Target, a YlbF family regulator: MNVMELAAELGKMIKADPRIEELNRARAAYEADKELQAAVNEYNAQSEALNQEYRKDTPDQEFLKLIEERIHALYKQISMNVNMVALNAAQDAVNSFMNEVNGEITYQITGERPCTHDCSTCSGCEH

Starting minibinder, 82 residues: QSEEERRAVAEAATKLARRFGLSPEQEKALERLGRANPELFIELARDYILFGKPPPRLEAYRKKAKSPEAEELIRLLESLPQ

Predicted structure:
């Protein structure tokens, strides 16, 4: 078995991992949540309106206040939405899993694991 | 600056570093600049943490930046991977 065949088998095993399956489910739920999507779309539109108002020579301070209040309310709504929470958690789990996979590959190549912001686990942080 | 505020800044810097794979030096820079402008940093970091991309309203915050540290913070956040 050559290195490319092993890479293909690794990819198949990663694809089958429960973390990847949960990410796929969470993305589908995120996209299907019409209230969440409307909130995200409005959040982006209000943010652009804020930018455009700040570019004016004499921005309307009452308009800025209303936009900022609406952005704040939308941020809270989006951040508390169960599908948004699940998607971010699933993404974090996949990122951590892939970091572990990449770390093992690096270890097998170099004899050292990659240094991260967690110095307690890497030899490059002067032990 | 309060202990709660310092903790929030440190937590945000750590979350950003994990989200974008930042070096320890980049994380330290975020924490330092965030301590200089805690409310600005925490607000901007939420969007990066929640959506994984720069907030559309970053230009509005650039106009509010009244110090060299605030300007450097915004430049550092703009340099994060997309």
């Amino acid at each position: 078995m050559n290195v490319m065949e092993l890479a293909a088998e690794l990819g198949k095993m990663i694809k089958a991992d429960p973390r990847i399956e949960e990410l796929n489910r969470a993305r589908a739920a995120y996209e299907a949540d019409k209230e969440l999507q409307a909130a995200v779309n409005e959040y982006n539109a209000q943010s652009e309106a804020l930018n455009q108002e700040y570019r004016k020579d004499t921005p309307d301070q009452e308009f800025l206040k209303l936009i900022e209040e609406r952005i704040h309310a939308l941020y809270k709504q989006i951040s508390m939405n169960v599908n948004m929470v699940a998607l971010n958690a699933a993404q974090d789990a996949v990122n951590s899993f892939m970091n572990e996979v990449n770390g093992e590959i690096t270890y097998q190549i170099t004899g050292e694991r990659p240094c991260t912001h967690d110095c307690s686990t890497c030899s490059g942080c002067e032990h | 600056q309060s202990e709660e505020e310092r903790r929030a800044v440190a937590e945000a810097a750590t979350k950003l570093a994990r989200r974008f794979g930042l070096s320890p030096e980049q994380e330290k820079a975020l924490e330092r600049l965030g301590r200089a402008n805690p409310e600005l940093f925490i607000e901007l970091a939420r969007d990066y943490i929640l959506f994984g991309k720069p907030p559309p309203r970053l230009e509005a915050y650039r106009k509010k930046a009244k110090s060299p540290e605030a300007e450097e913070l915004i430049r550092l956040l703009e340099s994060l991977p997309q």

The site lay mostly on the target's helices. Tyr43, Tyr75, Ile78 and Met84 formed a largely hydrophobic patch, met by the binder's third helix. The binder's next loop and fourth helix ran past target Ser47, Asn51 and Tyr54, while its first helix reached His117 in a target loop. Every structure and outcome here came from a computer prediction, and none was measured at the bench.

The first variant combined R46N and L50F in the third helix. Arg46 had rested against target Tyr75, while Leu50 had nestled among Tyr75, Ile78, Ser79 and Met84, its backbone hydrogen-bonded to Asn88. Predicted affinity decreased, and the model could not place the binder with confidence. A rigid phenyl ring may have fitted poorly in leucine's space, or asparagine may have been too short to cover Tyr75.

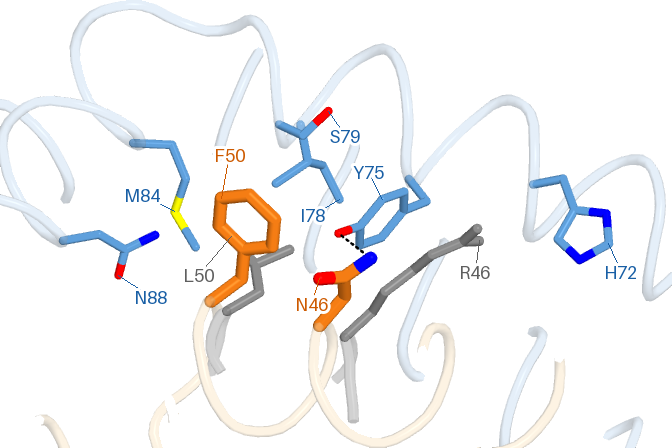
R46N and L50F near target Tyr75, Ile78 and Met84, with old side chains in gray, new ones in orange and target residues in blue. Here and below, any dashes link polar atoms that lie close in one sampled model; only those that persist from model to model count as bonds in the text.

Next came T14E with R46M. Thr14, in the first helix, had only grazed target His117, and Arg46 again started on Tyr75. This variant was a better predicted binder and became the parent sequence. Glu14 made no lasting contact, but Met46 lay against both His72 and Tyr75 of the target. Binder Arg19 and Glu43 also gained hydrogen bonds to Asn88 and His72, respectively. A flexible, uncharged methionine plausibly suited those rings, though neither mutation was tested alone.

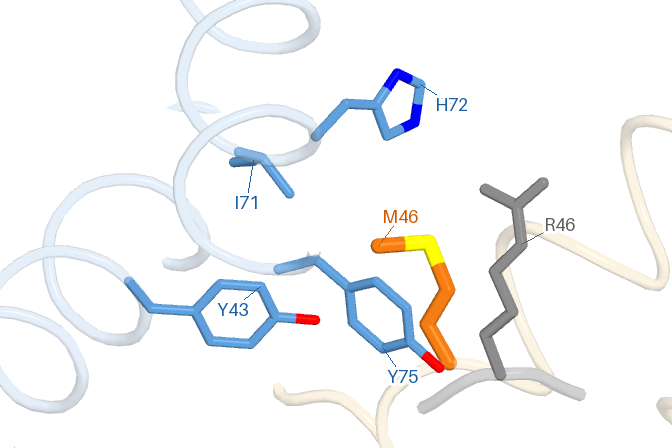
R46M beside target Tyr43, Ile71, His72 and Tyr75.

L50T and F51V changed neighbors over the hydrophobic patch: Leu50, with its hold on target Tyr75, Ile78, Ser79 and Met84, and Phe51, which had touched Val40, Tyr43 and Ile78. Predicted affinity fell sharply, and no reliable binding geometry emerged. Threonine and valine are short and branch close to the backbone, so they probably left the patch underfilled.

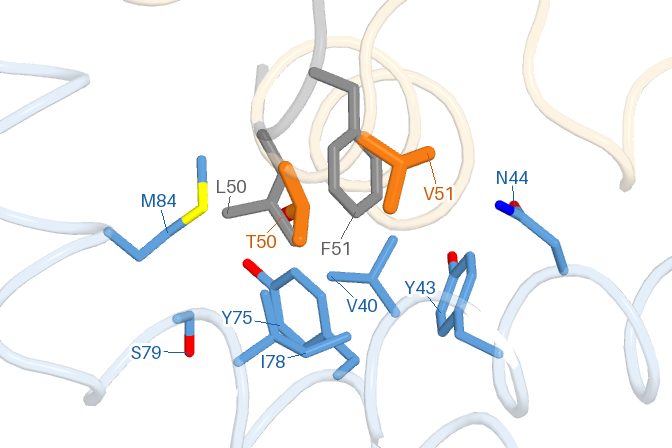
L50T and F51V facing target Tyr43, Tyr75, Ile78 and Met84.

Q26K, in the second helix, was paired with L80I, near the binder's C-terminus. Neither original residue had consistently touched the target. Predicted affinity increased, and both mutations joined the parent sequence. The new side chains stayed off the target too, and binder Arg57 and Lys63 even lost hydrogen bonds to Tyr43 and the Tyr54 backbone. The contacts did not explain the gain.

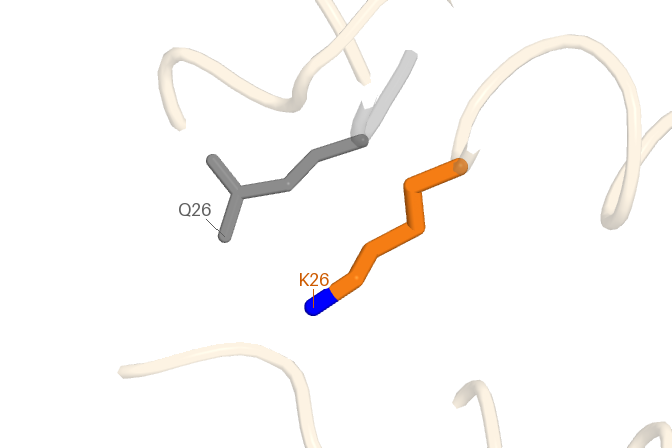
Q26K, with no target residue close enough to draw.

I49L altered a third-helix residue that had just brushed target Tyr75. The result was a poorer predicted binder. Leu49 skimmed Asn88 instead, and the binder shifted. Although Met46 gained a backbone hydrogen bond to target Tyr75, it and Glu43 stopped packing against His72, and Asp47 against Tyr43. Moving a single side-chain branch may have been enough to reseat the helix.

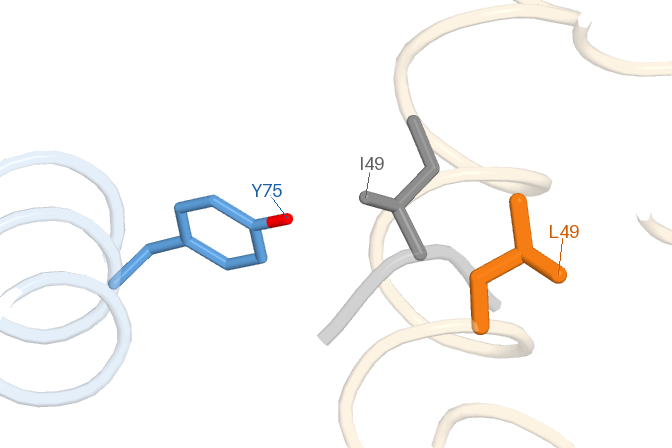
I49L next to target Tyr75.

Another variant carried M46K and P56A. Met46 had covered target His72 and Tyr75, while Pro56, in the loop after the third helix, had sat on Ser47 with a backbone hydrogen bond to Asn51. Predicted affinity went down. Lys46 kept Tyr75 but lost His72, and Ala56 made only glancing contacts. Either the returning positive charge or the loss of proline's loop-stiffening ring could have been responsible.

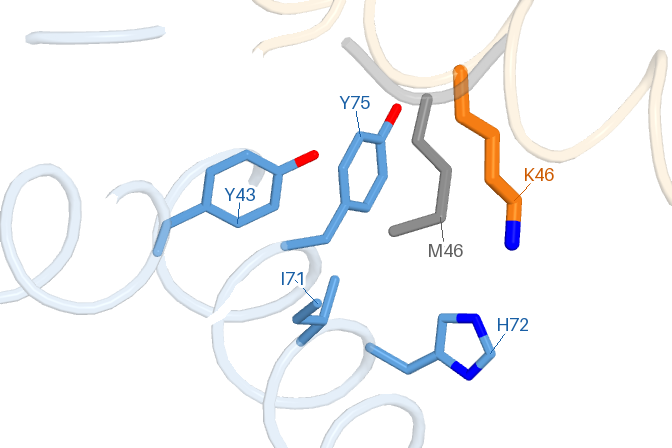
M46K among target Tyr43, Ile71, His72 and Tyr75.

L58I modified a fourth-helix residue with no regular target contact. It gave a poorer predicted binder. Ile58 did not reach the target either, yet binder Leu50 and Phe51 both came away from Met84, and Glu59 lost a salt bridge to target Arg55. Isoleucine is less comfortable in helices than leucine and may have disturbed the binder's own packing.

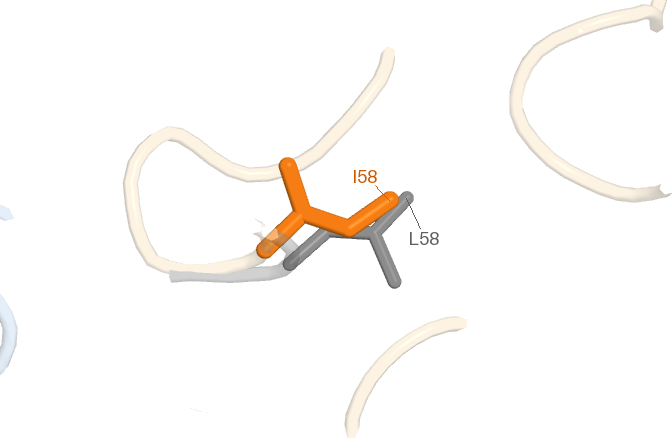
L58I, with no target residue within drawing range.

L50W and F51V returned to the pair that had together covered target Val40, Tyr43, Tyr75, Ile78, Ser79 and Met84. This was a much poorer predicted binder, with no dependable placement on the target. Enlarging one side chain did not make up for shrinking the other. Tryptophan may have crowded the patch, although F51V, shared with the earlier threonine variant, could have accounted for both results.

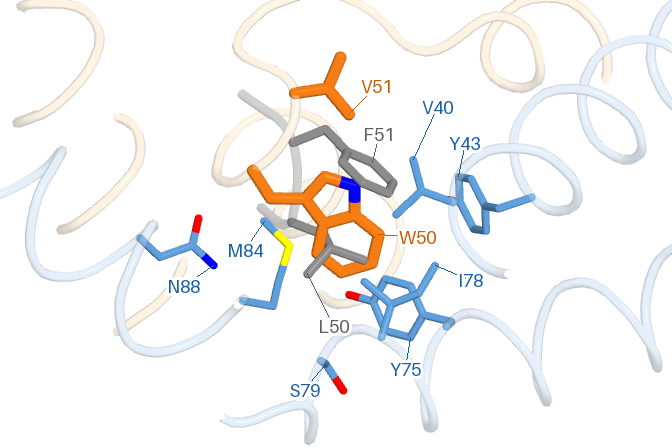
L50W and F51V opposite target Tyr43, Tyr75, Ile78 and Met84.

P56A and L58I were then tried together, replacing the proline that touched target Ser47 and Asn51 and the leucine that lay off the interface. Predicted affinity decreased. Ala56 scarcely reached those residues and lost the backbone hydrogen bond, while Ile58 remained out of contact. New contacts from binder Pro24 and Arg57 evidently did not compensate. Because L58I had been unfavorable alone, the alanine's share was uncertain.

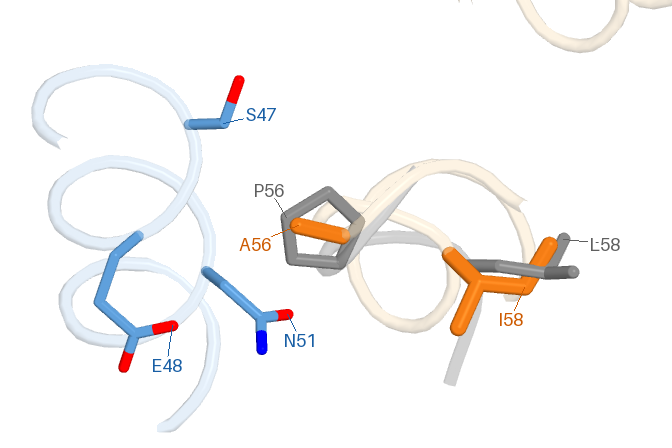
P56A and L58I near target Ser47, Glu48 and Asn51.

Y61L replaced a fourth-helix tyrosine that, in the parent sequence, had leaned on target Tyr54 and hydrogen-bonded to it. Predicted affinity rose substantially, and the mutation was carried forward. Leu61 had no persistent target contact. Elsewhere, binder Arg18 gained packing against His117 and Pro56 against Tyr43, and the Met46 backbone bonded to Tyr75, while Glu43 lost packing on His72 and Phe51 on Val40. The smaller, helix-friendly leucine may have let the binder settle better as a whole, outweighing the lost hydrogen bond.

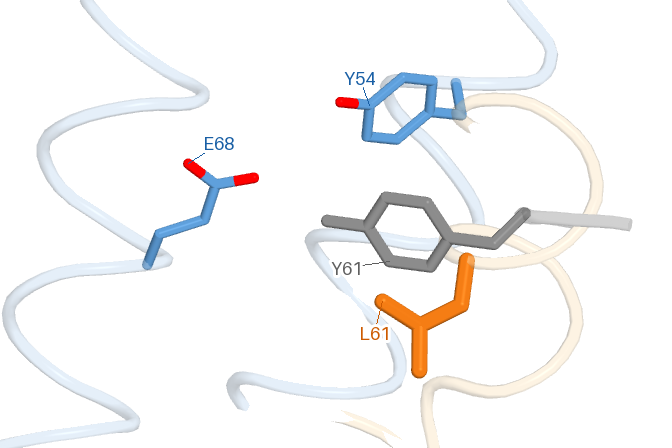
Y61L alongside target Tyr54 and Glu68.

F51M exchanged the ring that had rested on target Tyr43, Ile78 and Met84 for a flexible chain. The variant was a far poorer predicted binder, and its position on the target became uncertain. Methionine is also hydrophobic, so this isolated mutation suggested that the patch needed phenylalanine's broad, rigid shape. The valine variants were consistent with that reading.

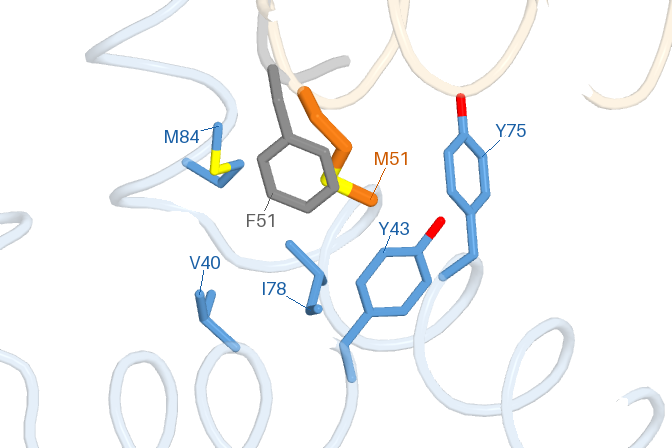
F51M laid onto the parent's pose, with target Val40, Tyr43, Tyr75, Ile78 and Met84.

E27Y changed a second-helix residue at the fringe of target His117. Predicted affinity was essentially unchanged, so the parent sequence stayed. Tyr27 found no stable contact, though binder Arg19 gained a salt bridge to target Asp92. The position was probably too peripheral for a ring to help.

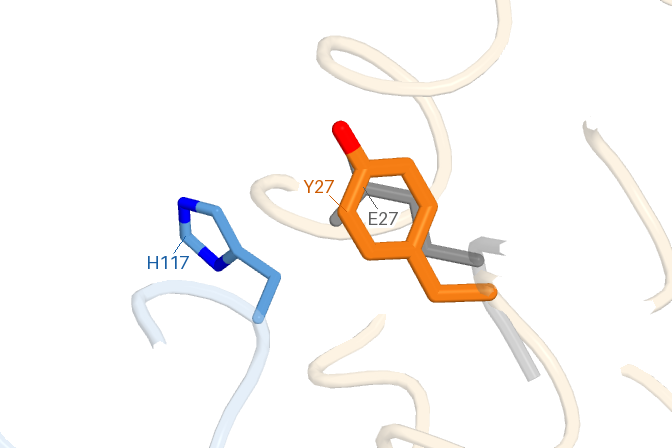
E27Y near target His117.

M46Y and K64Y introduced two tyrosines. Met46 had engaged target His72 and Tyr75, and Lys64, in the fourth helix, had lain along Tyr54 while forming a salt bridge with Glu68. Predicted affinity dropped steeply. Tyr46 actually touched more of the target, adding Tyr43, Ile71 and a hydrogen bond to His72, but binder Leu50 lost Met84 and Phe51 lost Ile78. Tyr64 kept Tyr54 without the salt bridge. The bulk at 46 may have pried at the hydrophobic core, or the missing charge pair may have mattered more.

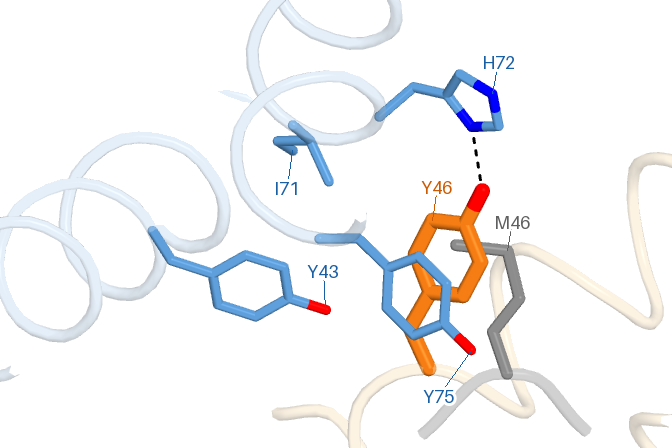
M46Y amid target Tyr43, Ile71, His72 and Tyr75.

E59D and K63V both fell in the fourth helix. Glu59 had touched target Asn51 and formed a salt bridge with Arg55, while Lys63 had rested on Tyr54, close to Arg55's like charge. A much poorer predicted binder resulted. Asp59 kept the salt bridge but lost its packing, Val63 still met Tyr54, and binder Phe51 traded Met84 for Val40. Both new residues are shorter and weaker helix formers, which may have outweighed any relief from charge repulsion.

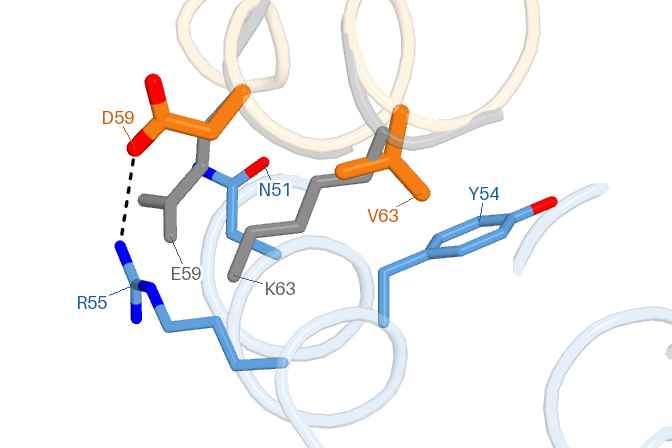
E59D and K63V beside target Asn51, Tyr54 and Arg55.

L22F was combined with D47E. Leu22, in a binder loop, had lightly touched target Thr116 and His117, and Asp47, in the third helix, had both packed against and hydrogen-bonded to Tyr43. Predicted affinity decreased greatly. Phe22 made no sustained contact, while Glu47 kept the hydrogen bond but leaned on Tyr75 instead. Binder Met46 lost His72, Phe51 lost Met84, and Arg57 lost its hydrogen bond to Tyr43. The longer acid may have unsettled this cluster, though L22F could also have contributed.

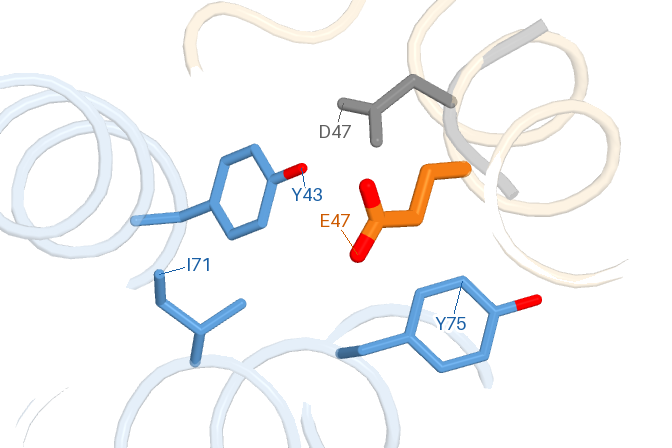
D47E with target Tyr43, Ile71 and Tyr75.

A17L enlarged a first-helix residue that had sat against target His117. The variant was neither a better nor a poorer predicted binder and was not kept. Leu17 touched the same histidine, while binder Arg19 gained a salt bridge to Asp92 and Glu43 packed against His72. This edge of the site seemed to tolerate extra bulk without rewarding it.

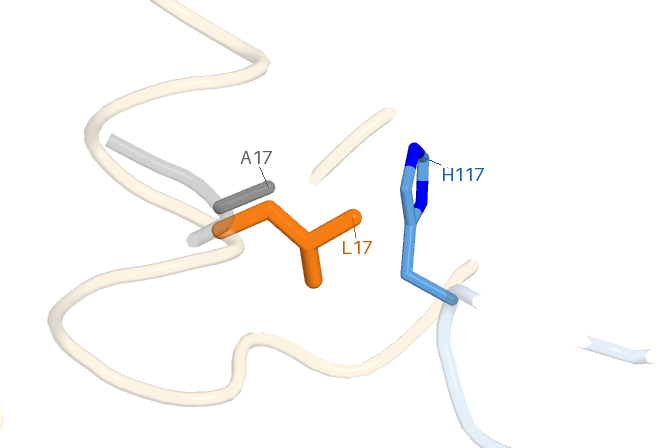
A17L against target His117.

The best design overall was the Y61L variant, which also carried T14E, Q26K, R46M and L80I. It was a far better predicted binder than the start, with a confidently modelled interface.

Final sequence: QSEEERRAVAEAAEKLARRFGLSPEKEKALERLGRANPELFIELAMDYILFGKPPPRLEALRKKAKSPEAEELIRLLESIPQ

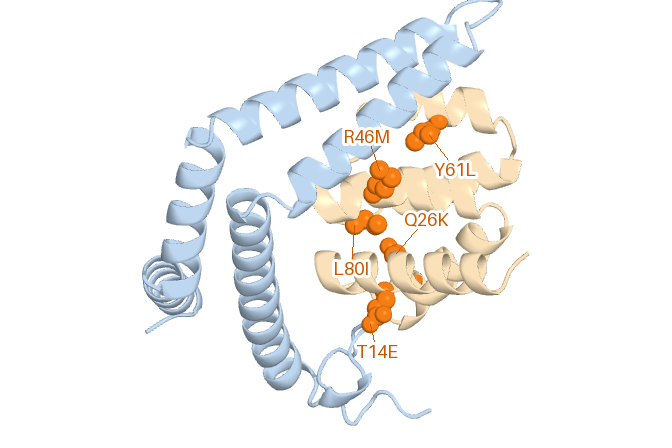
The final complex, with the target in pale blue, the binder in pale orange and side chains that differ from the start as orange spheres.

For this target, the predictions favored a hydrophobic core of binder Leu50 and Phe51 over Tyr43, Tyr75, Ile78 and Met84, with the clearest evidence for the aromatic ring at 51. Around it, the preferred designs had a flexible methionine at 46 against target His72 and Tyr75, a short aspartate at 47 bonded to Tyr43, and proline at 56 by Ser47 and Asn51. Long, charged Glu59 and Lys64 paired with target Arg55 and Glu68. These surrounding preferences were less certain, since each came from combined mutations.

The predictions also favored leucine over tyrosine at binder position 61, along with keeping Ile49 and Leu58, although none of these preferred residues made much target contact. They argued against resizing the core side chains, shortening those on the fourth helix's binding face, or adding contacts at the core's expense, and extra bulk near target His117 brought no predicted benefit.